Student: This site mixes helices rich in glutamate with patches of leucine and isoleucine. How can a nanobody suit both charged and greasy surfaces? The target is a DUF1653 domain-containing protein from Selenomonas, possibly just one domain of it.

Target: MSEAEELKVEVNVSSDNLNSTLLAIRTVHPYEEPVINVIPLCAPREEALMEEMKENQEQRRLLGAKYRRAIPQSGEVWYHFKNNDYKIVACPVIHTESQEIYCVYQALYGSYGIYCRPLDMFMSEVDHEKYPQAGQKYRFEKK

Starting nanobody: DVQLVESGGGLVQPGGSLRLSCAASESLYNFRIMAWYRQGPGEQRELVAVIIVGGFTDYADSVKGRFTISRDNAKNMVYLLMSNLRPEDTAVYYCNRYGRKPWGQGTQVTVSS

Predicted starting complex, target first:
């Protein structure tokens, strides 16, 4: 008989155990090239992901309320009062040691450098005593 | 699931102070928002104070200037320092990860002359 009956075996494996599970399957499989389908399951993590998304949204809302305007979001372009544009890479970003909140952004000029700044400073108003000619209220404004 | 256990409630005279404690069963470092809620007799649970990773805090208008929320990540503790207490502050107080189930038992605070 040149054909063989095959069994479909399905198991749930955490992502941390995926590689070791695949190795174990290949080690004991009777054929040299087994058919293995890896299907990511979303159901056990879907509720947790929805809760994390809600918590992220609320964190952003609370921070926005503190600064009386929305905080930067990844992908947005913001305009500095000295006439330079920056693309937001990530915000809020937590410094693990100080637990201070940062905004990470990329200059859209020069070498296109990536910088970070404490969110308090990023969201701050222009010092009009130092820069009386500045027309904009905030040091950075969303374009 | 994280277990949050409230303590420190009691009977206090108007104008008095209490410090509520919230012990977490695992590291608070991963919790972006921790909060205190309260529920008075026959009332719905209301948000009292919130603390965000990074140290930002906010308060219900009725308690601003009198209550202070804080967290100690090394001890896995969240605190609510309540000062100048009023009879309307009487409630069961709950520590929670910003509305996530399950809720703890809470700790009763009674402000009465």
């Amino acid at each position: 008989m040149s054909e063989a009956e095959e069994l479909k075996v399905e198991v749930n494996v955490s992502s941390d155990n995926l590689n070791s599970t695949l190795l174990a399957i290949r080690t004991v499989h009777p054929y040299e090239e087994p058919v293995i389908n890896v299907i990511p399951l979303c159901a056990p993590r879907e509720e947790a992901l929805m809760e994390e998304m809600k918590e992220n949204q609320e964190q952003r809302r609370l921070l926005g309320a503190k600064y009386r305007r929305a905080i930067p979001q990844s992908g947005e372009v913001w305009y500095h009062f000295k006439n330079n544009d920056y693309k937001i890479v990530a915000c809020p970003v937590i410094h693990t040691e100080s637990q201070e909140i940062y905004c990470v952004y990329q200059a859209l000029y020069g070498s296109y450098g990536i910088y970070c700044r404490p969110l308090d400073m990023f969201m701050s108003e222009v010092d009009h005593e130092k820069y009386p000619q500045a027309g904009q209220k905030y040091r950075f404004e969303k374009k | 699931d994280v277990q949050l256990v409230e303590s420190g409630g009691g009977l206090v005279q108007p104008g008095g102070s209490l410090r509520l404690s919230c012990a977490a069963s695992e590291s608070l470092y991963n919790f972006r928002i921790m909060a205190w809620y309260r529920q008075g007799p026959g009332e719905q649970r209301e948000l009292v104070a919130v603390i965000i990773v990074g140290g930002f805090t906010d308060y219900a208008d009725s308690v601003k200037g009198r209550f202070t929320i804080s967290r100690d990540n090394a001890k896995n503790m969240v605190y609510l320092l309540m000062s100048n207490l009023r009879p309307e502050d009487t409630a069961v107080y709950y520590c929670n990860r910003y509305g996530r189930k399950p809720w703890g038992q809470g700790t009763q605070v009674t402000v009465s002359s």

Tutor: We can take it replacement by replacement, comparing each candidate with the running best. All structures and binding effects here come from computation rather than experiment. Numbering is sequential along each chain, not by an antibody scheme.

Student: What happens with V50K in CDR2 and R100N in CDR3?

Tutor: The pair is predicted to impair binding. Binder V50 grazes target L62, while R100 forms salt bridges with target E52 and E55. The candidate has no reliable placement, so a lysine beside leucine is only a possible cause.

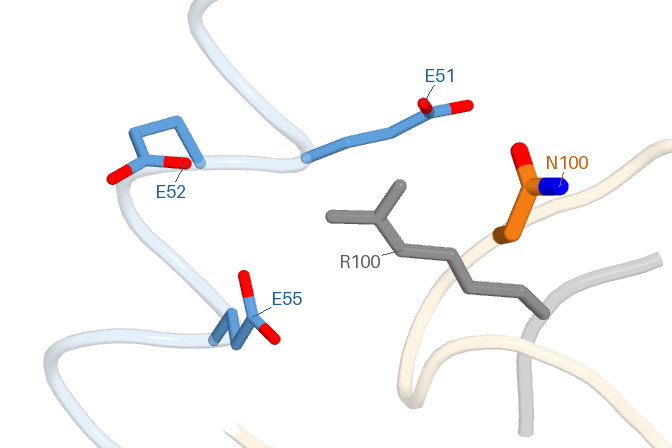
R100N is shown near target E51, E52 and E55, with the old side chain gray, the new one orange and target residues blue. Here and below, any dashes link polar atoms that lie close in one sampled model; the text counts only contacts that most of the models share.

Student: And R100N with its CDR3 neighbor Y98N?

Tutor: Predicted binding is about unchanged, so the start remains the running best. N98 touches target E58 but lacks the tyrosine's hydrogen bond there and its contact with L62. N100 rests against target E51 without salt bridges. New contacts from binder R32 and V53 may compensate.

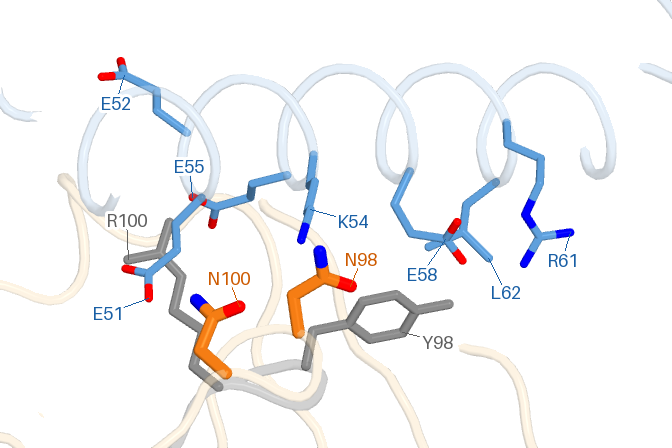
R100N and Y98N are shown with target E51, E52, E55, E58 and L62.

Student: What about I33R in CDR1?

Tutor: That is expected to be a much weaker binder. I33 lies against target E55, E58, Q59 and L62, and its backbone hydrogen-bonds to E55. No dependable pose emerges with arginine, which may be too long and polar here despite the nearby acids.

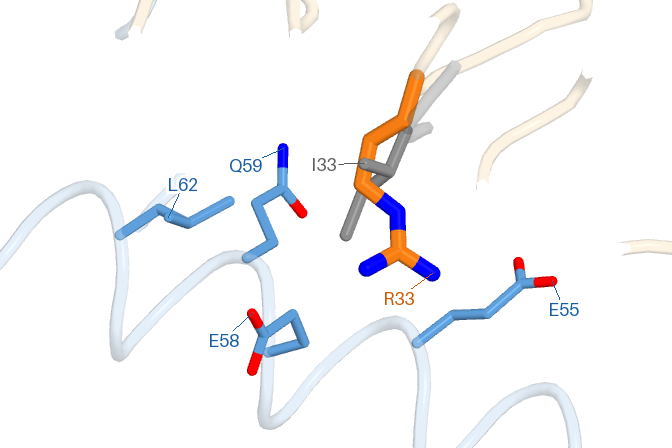
I33R is shown with target E55, E58, Q59 and L62.

Student: Next door, R32E?

Tutor: It is predicted to impair binding. R32 lies along target E55 and Q59. Glutamate plausibly repels the acidic helix, though the pose is too uncertain to show this.

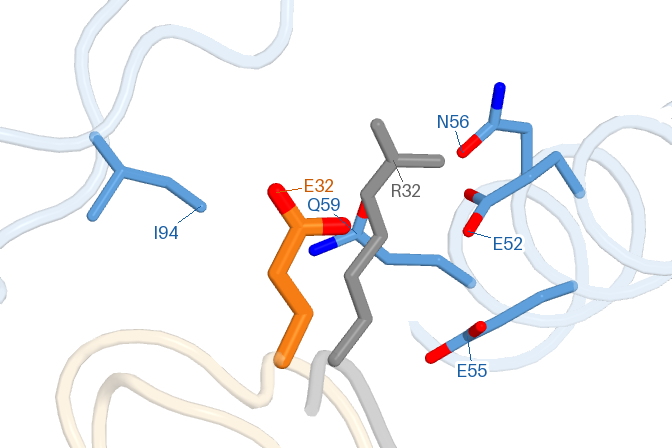
R32E is shown with target E52, E55 and Q59.

Student: How does Y29A, also in CDR1, fare?

Tutor: Expected binding stays about level, and the replacement is not kept. The tyrosine touches target T96, whereas alanine finds no steady partner, suggesting that the ring contributes little.

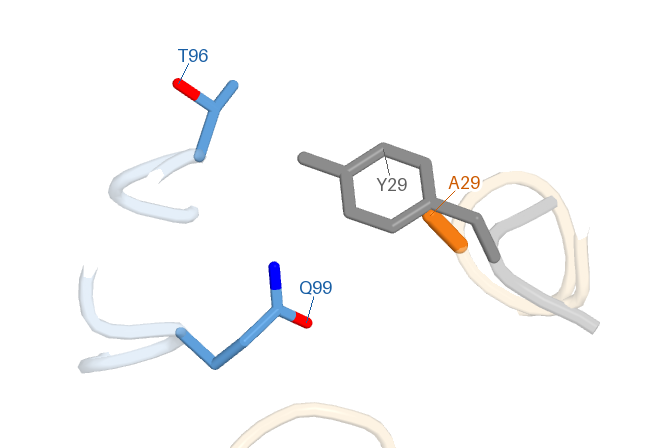
Y29A is shown with target T96 and Q99.

Student: Suppose CDR3 takes R97Y and Y98R?

Tutor: A large impairment of binding is predicted. Originally, R97 pairs with target E52 and E55, and Y98 hydrogen-bonds to target E58. The swapped version cannot be placed reliably. It keeps the net charge, so where that charge and the ring sit probably matters.

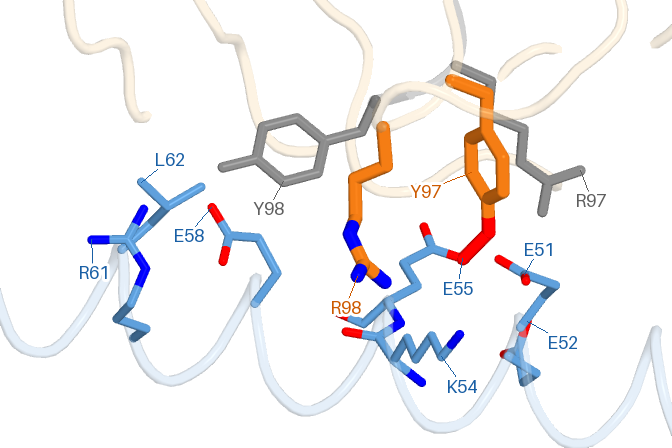
R97Y and Y98R are shown with target E52, E55, E58 and L62.

Student: And G54N in CDR2 with Y98D?

Tutor: This candidate is expected to be a far weaker binder. G54 shares a backbone hydrogen bond with target Q99, which a side chain might disturb, and D98 could bring negative charge near target E58. With no trustworthy pose, either remains a guess.

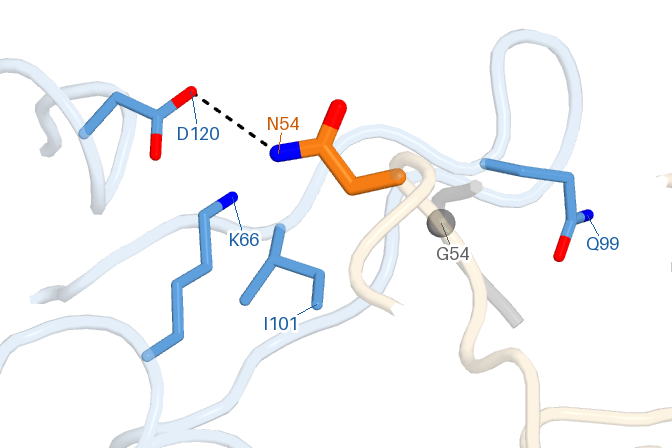
G54N is shown with target K66, Q99 and I101.

Student: What does V53L do in CDR2?

Tutor: It leaves predicted binding much the same and is not adopted. Valine and leucine both rest on target I94, so either hydrophobic side chain seems to serve.

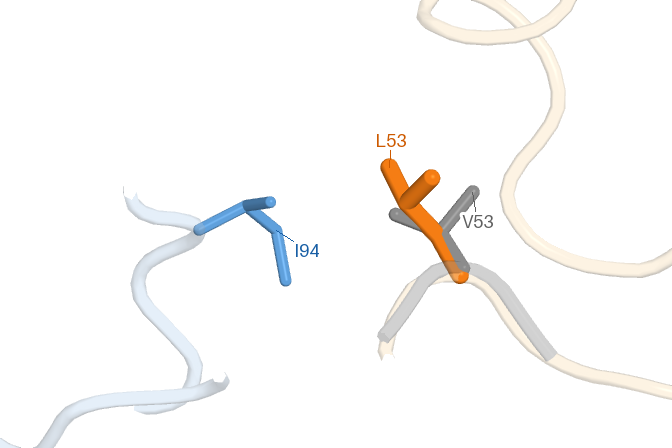
V53L is shown with target I94.

Student: What about Y29A together with D58E in CDR2?

Tutor: The pair is predicted to improve binding and becomes the running best. A29 now touches target Q99. Binder D58 has no steady partner, but the longer glutamate forms a salt bridge with target R61 and lies against L62, despite approaching the target's own E58. Since Y29A alone is neutral, that extra reach is the likely benefit.

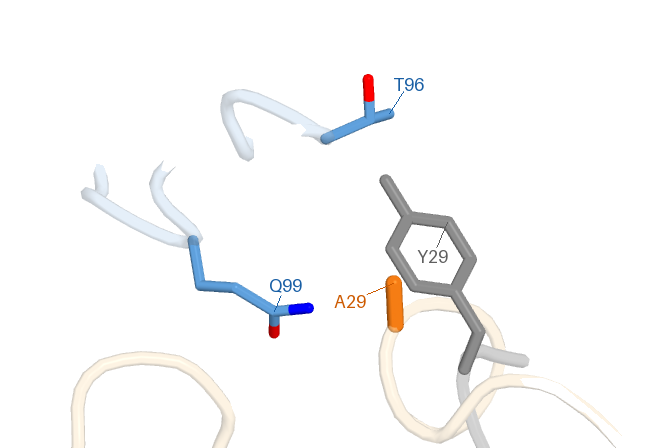
Y29A is shown with target T96 and Q99.

Student: From there, V53G and Y98F?

Tutor: We should expect a weaker binder. Glycine only brushes target I94 and Q99, where valine makes firm contact. F98 touches target E58 and L62 but lacks the hydroxyl that hydrogen-bonds to that glutamate. Either loss could be responsible.

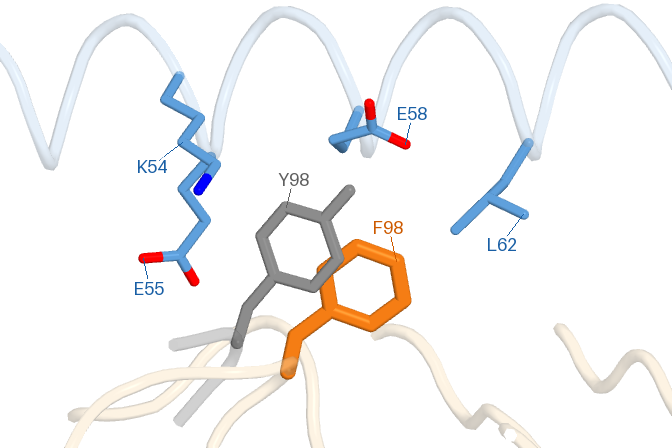
Y98F is shown with target K54, E55, E58 and L62.

Student: How about F56E in CDR2 with R100P?

Tutor: Together they are predicted to impair binding. E56 gains a salt bridge with target K66 but gives up the ring's contacts with L62 and A65. Proline loses the salt bridges to target E52 and E55 and hardly reaches E51. The new charge pair apparently cannot repay these losses.

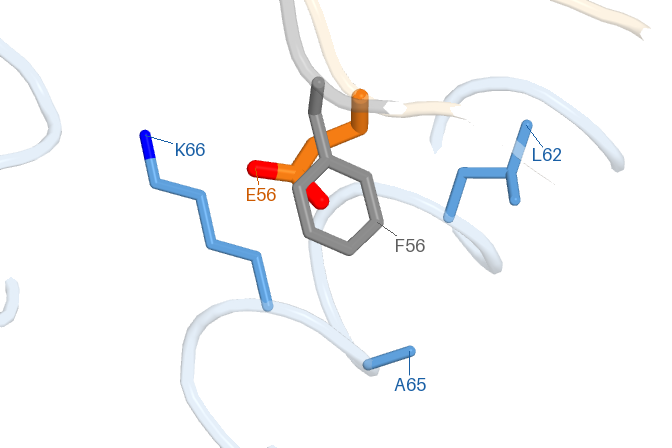
F56E is shown with target L62, A65 and K66.

Student: And R100K alone?

Tutor: Lysine is expected to make a weaker binder. It keeps the salt bridge to target E55 but loses E52 and the contact with E51. Arginine's broad tip may span these acids better, although the neutral result with Y98N and R100N suggests it is not indispensable.

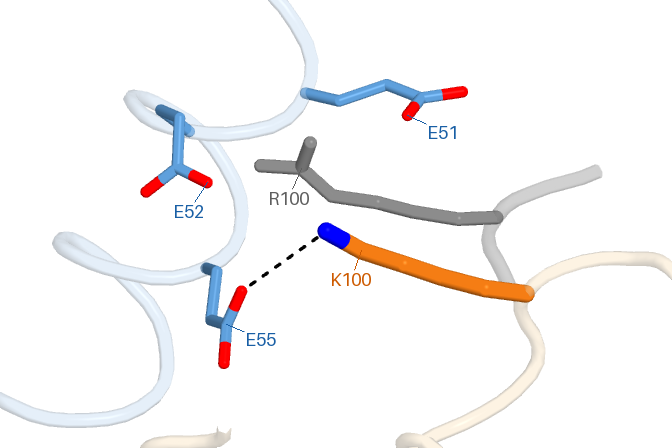
R100K is shown with target E51, E52 and E55.

Student: What about F56Y?

Tutor: Binding is predicted to improve, and Y56 joins the running best. Both rings lie against target L62, A65 and K66, so their contacts do not explain the gain. Elsewhere, binder R32 and R71 gain hydrogen bonds to target N56 and Q99, respectively, which may help.

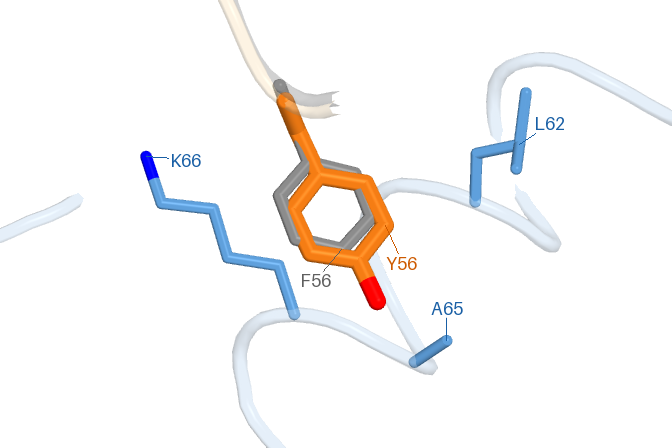
F56Y is shown with target L62, A65 and K66.

Student: Then R32H with Y56Q?

Tutor: The candidate is expected to be a much weaker binder. Histidine keeps a hydrogen bond to target Q59 and touches I94, but loses arginine's salt bridge to E52 and hydrogen bond to N56. Glutamine retains target L62 and K66 but not A65, perhaps covering the helix less well than a ring. The effects cannot be separated.

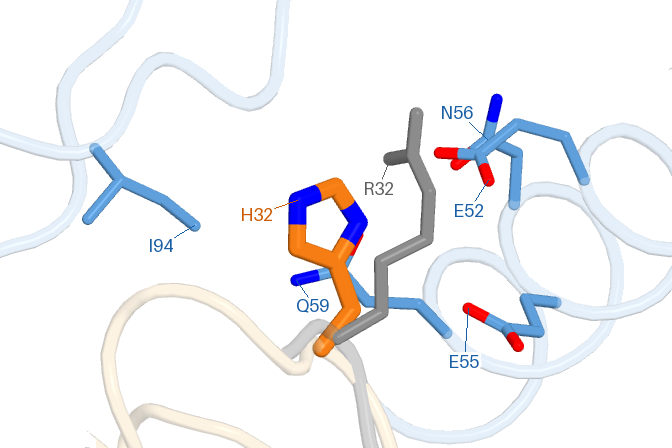
R32H is shown with target E52, E55, N56, Q59 and I94.

Student: And R32L with V53L?

Tutor: These are expected to give a stronger binder, and both enter the running best. L32 trades arginine's polar bonds for contact with target P92 and I101, while still touching Q59. L53 keeps target I94 and exchanges Q99 for I101. The leucines plausibly bury this hydrophobic patch together. V53L is neutral in the starting design, but R32L is never tried alone, so credit stays with the pair.

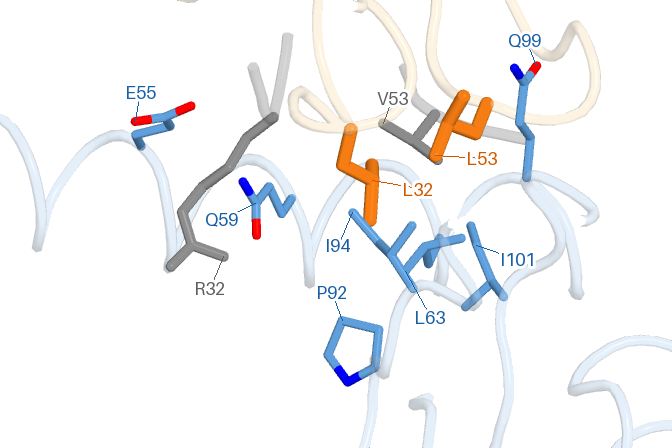
R32L and V53L are shown with target Q59, P92, I94, Q99 and I101.

Student: What about A29F with T57A in CDR2?

Tutor: That is predicted to impair binding. Residue 29 touches target Q99 either way, and neither version of 57 has a steady partner, so local contacts offer no explanation. Farther off, binder Y98 loses target K54, and binder K101 loses a backbone hydrogen bond to E51.

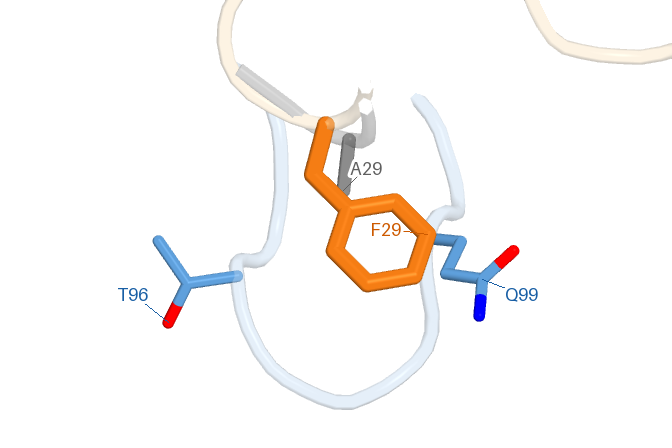
A29F is shown with target T96 and Q99.

Student: Which design is best overall?

Tutor: The one carrying Y29A, R32L, V53L, F56Y and D58E. It is expected to be a far stronger binder than the start, and its modelled interface is confident.

Final nanobody: DVQLVESGGGLVQPGGSLRLSCAASESLANFLIMAWYRQGPGEQRELVAVIILGGYTEYADSVKGRFTISRDNAKNMVYLLMSNLRPEDTAVYYCNRYGRKPWGQGTQVTVSS

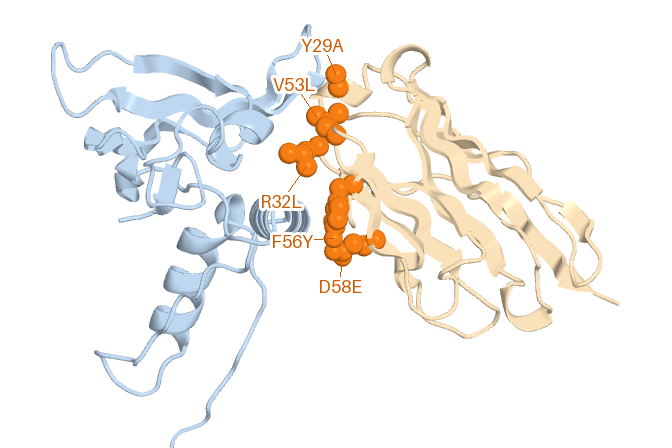
The final complex is shown with the target pale blue, the binder pale orange and side chains that differ from the start as orange spheres.

Student: So what does this target want from a binder?

Tutor: The predictions favor positive CDR3 side chains along the acidic helix: R97 at target E55, R100 at E51 and E55, and K101 at E47, with Y98 lying alongside. They favor hydrophobic I33, V50 and I52 around target L62, and leucines at 32 and 53 against the patch of P92, I94 and I101. Tyrosine suits binder 56, over target A65 and K66, and glutamate at binder 58 reaches R61. Framework N73 hydrogen-bonds to target Q99, and alanine suffices at binder 29.

They disfavor arginine at 33, glutamate at 32 and lysine at 100. On the less certain evidence of paired replacements, they also argue against charging 50, stripping the side chain from 53, adding one at 54, removing the ring at 56 or swapping 97 and 98.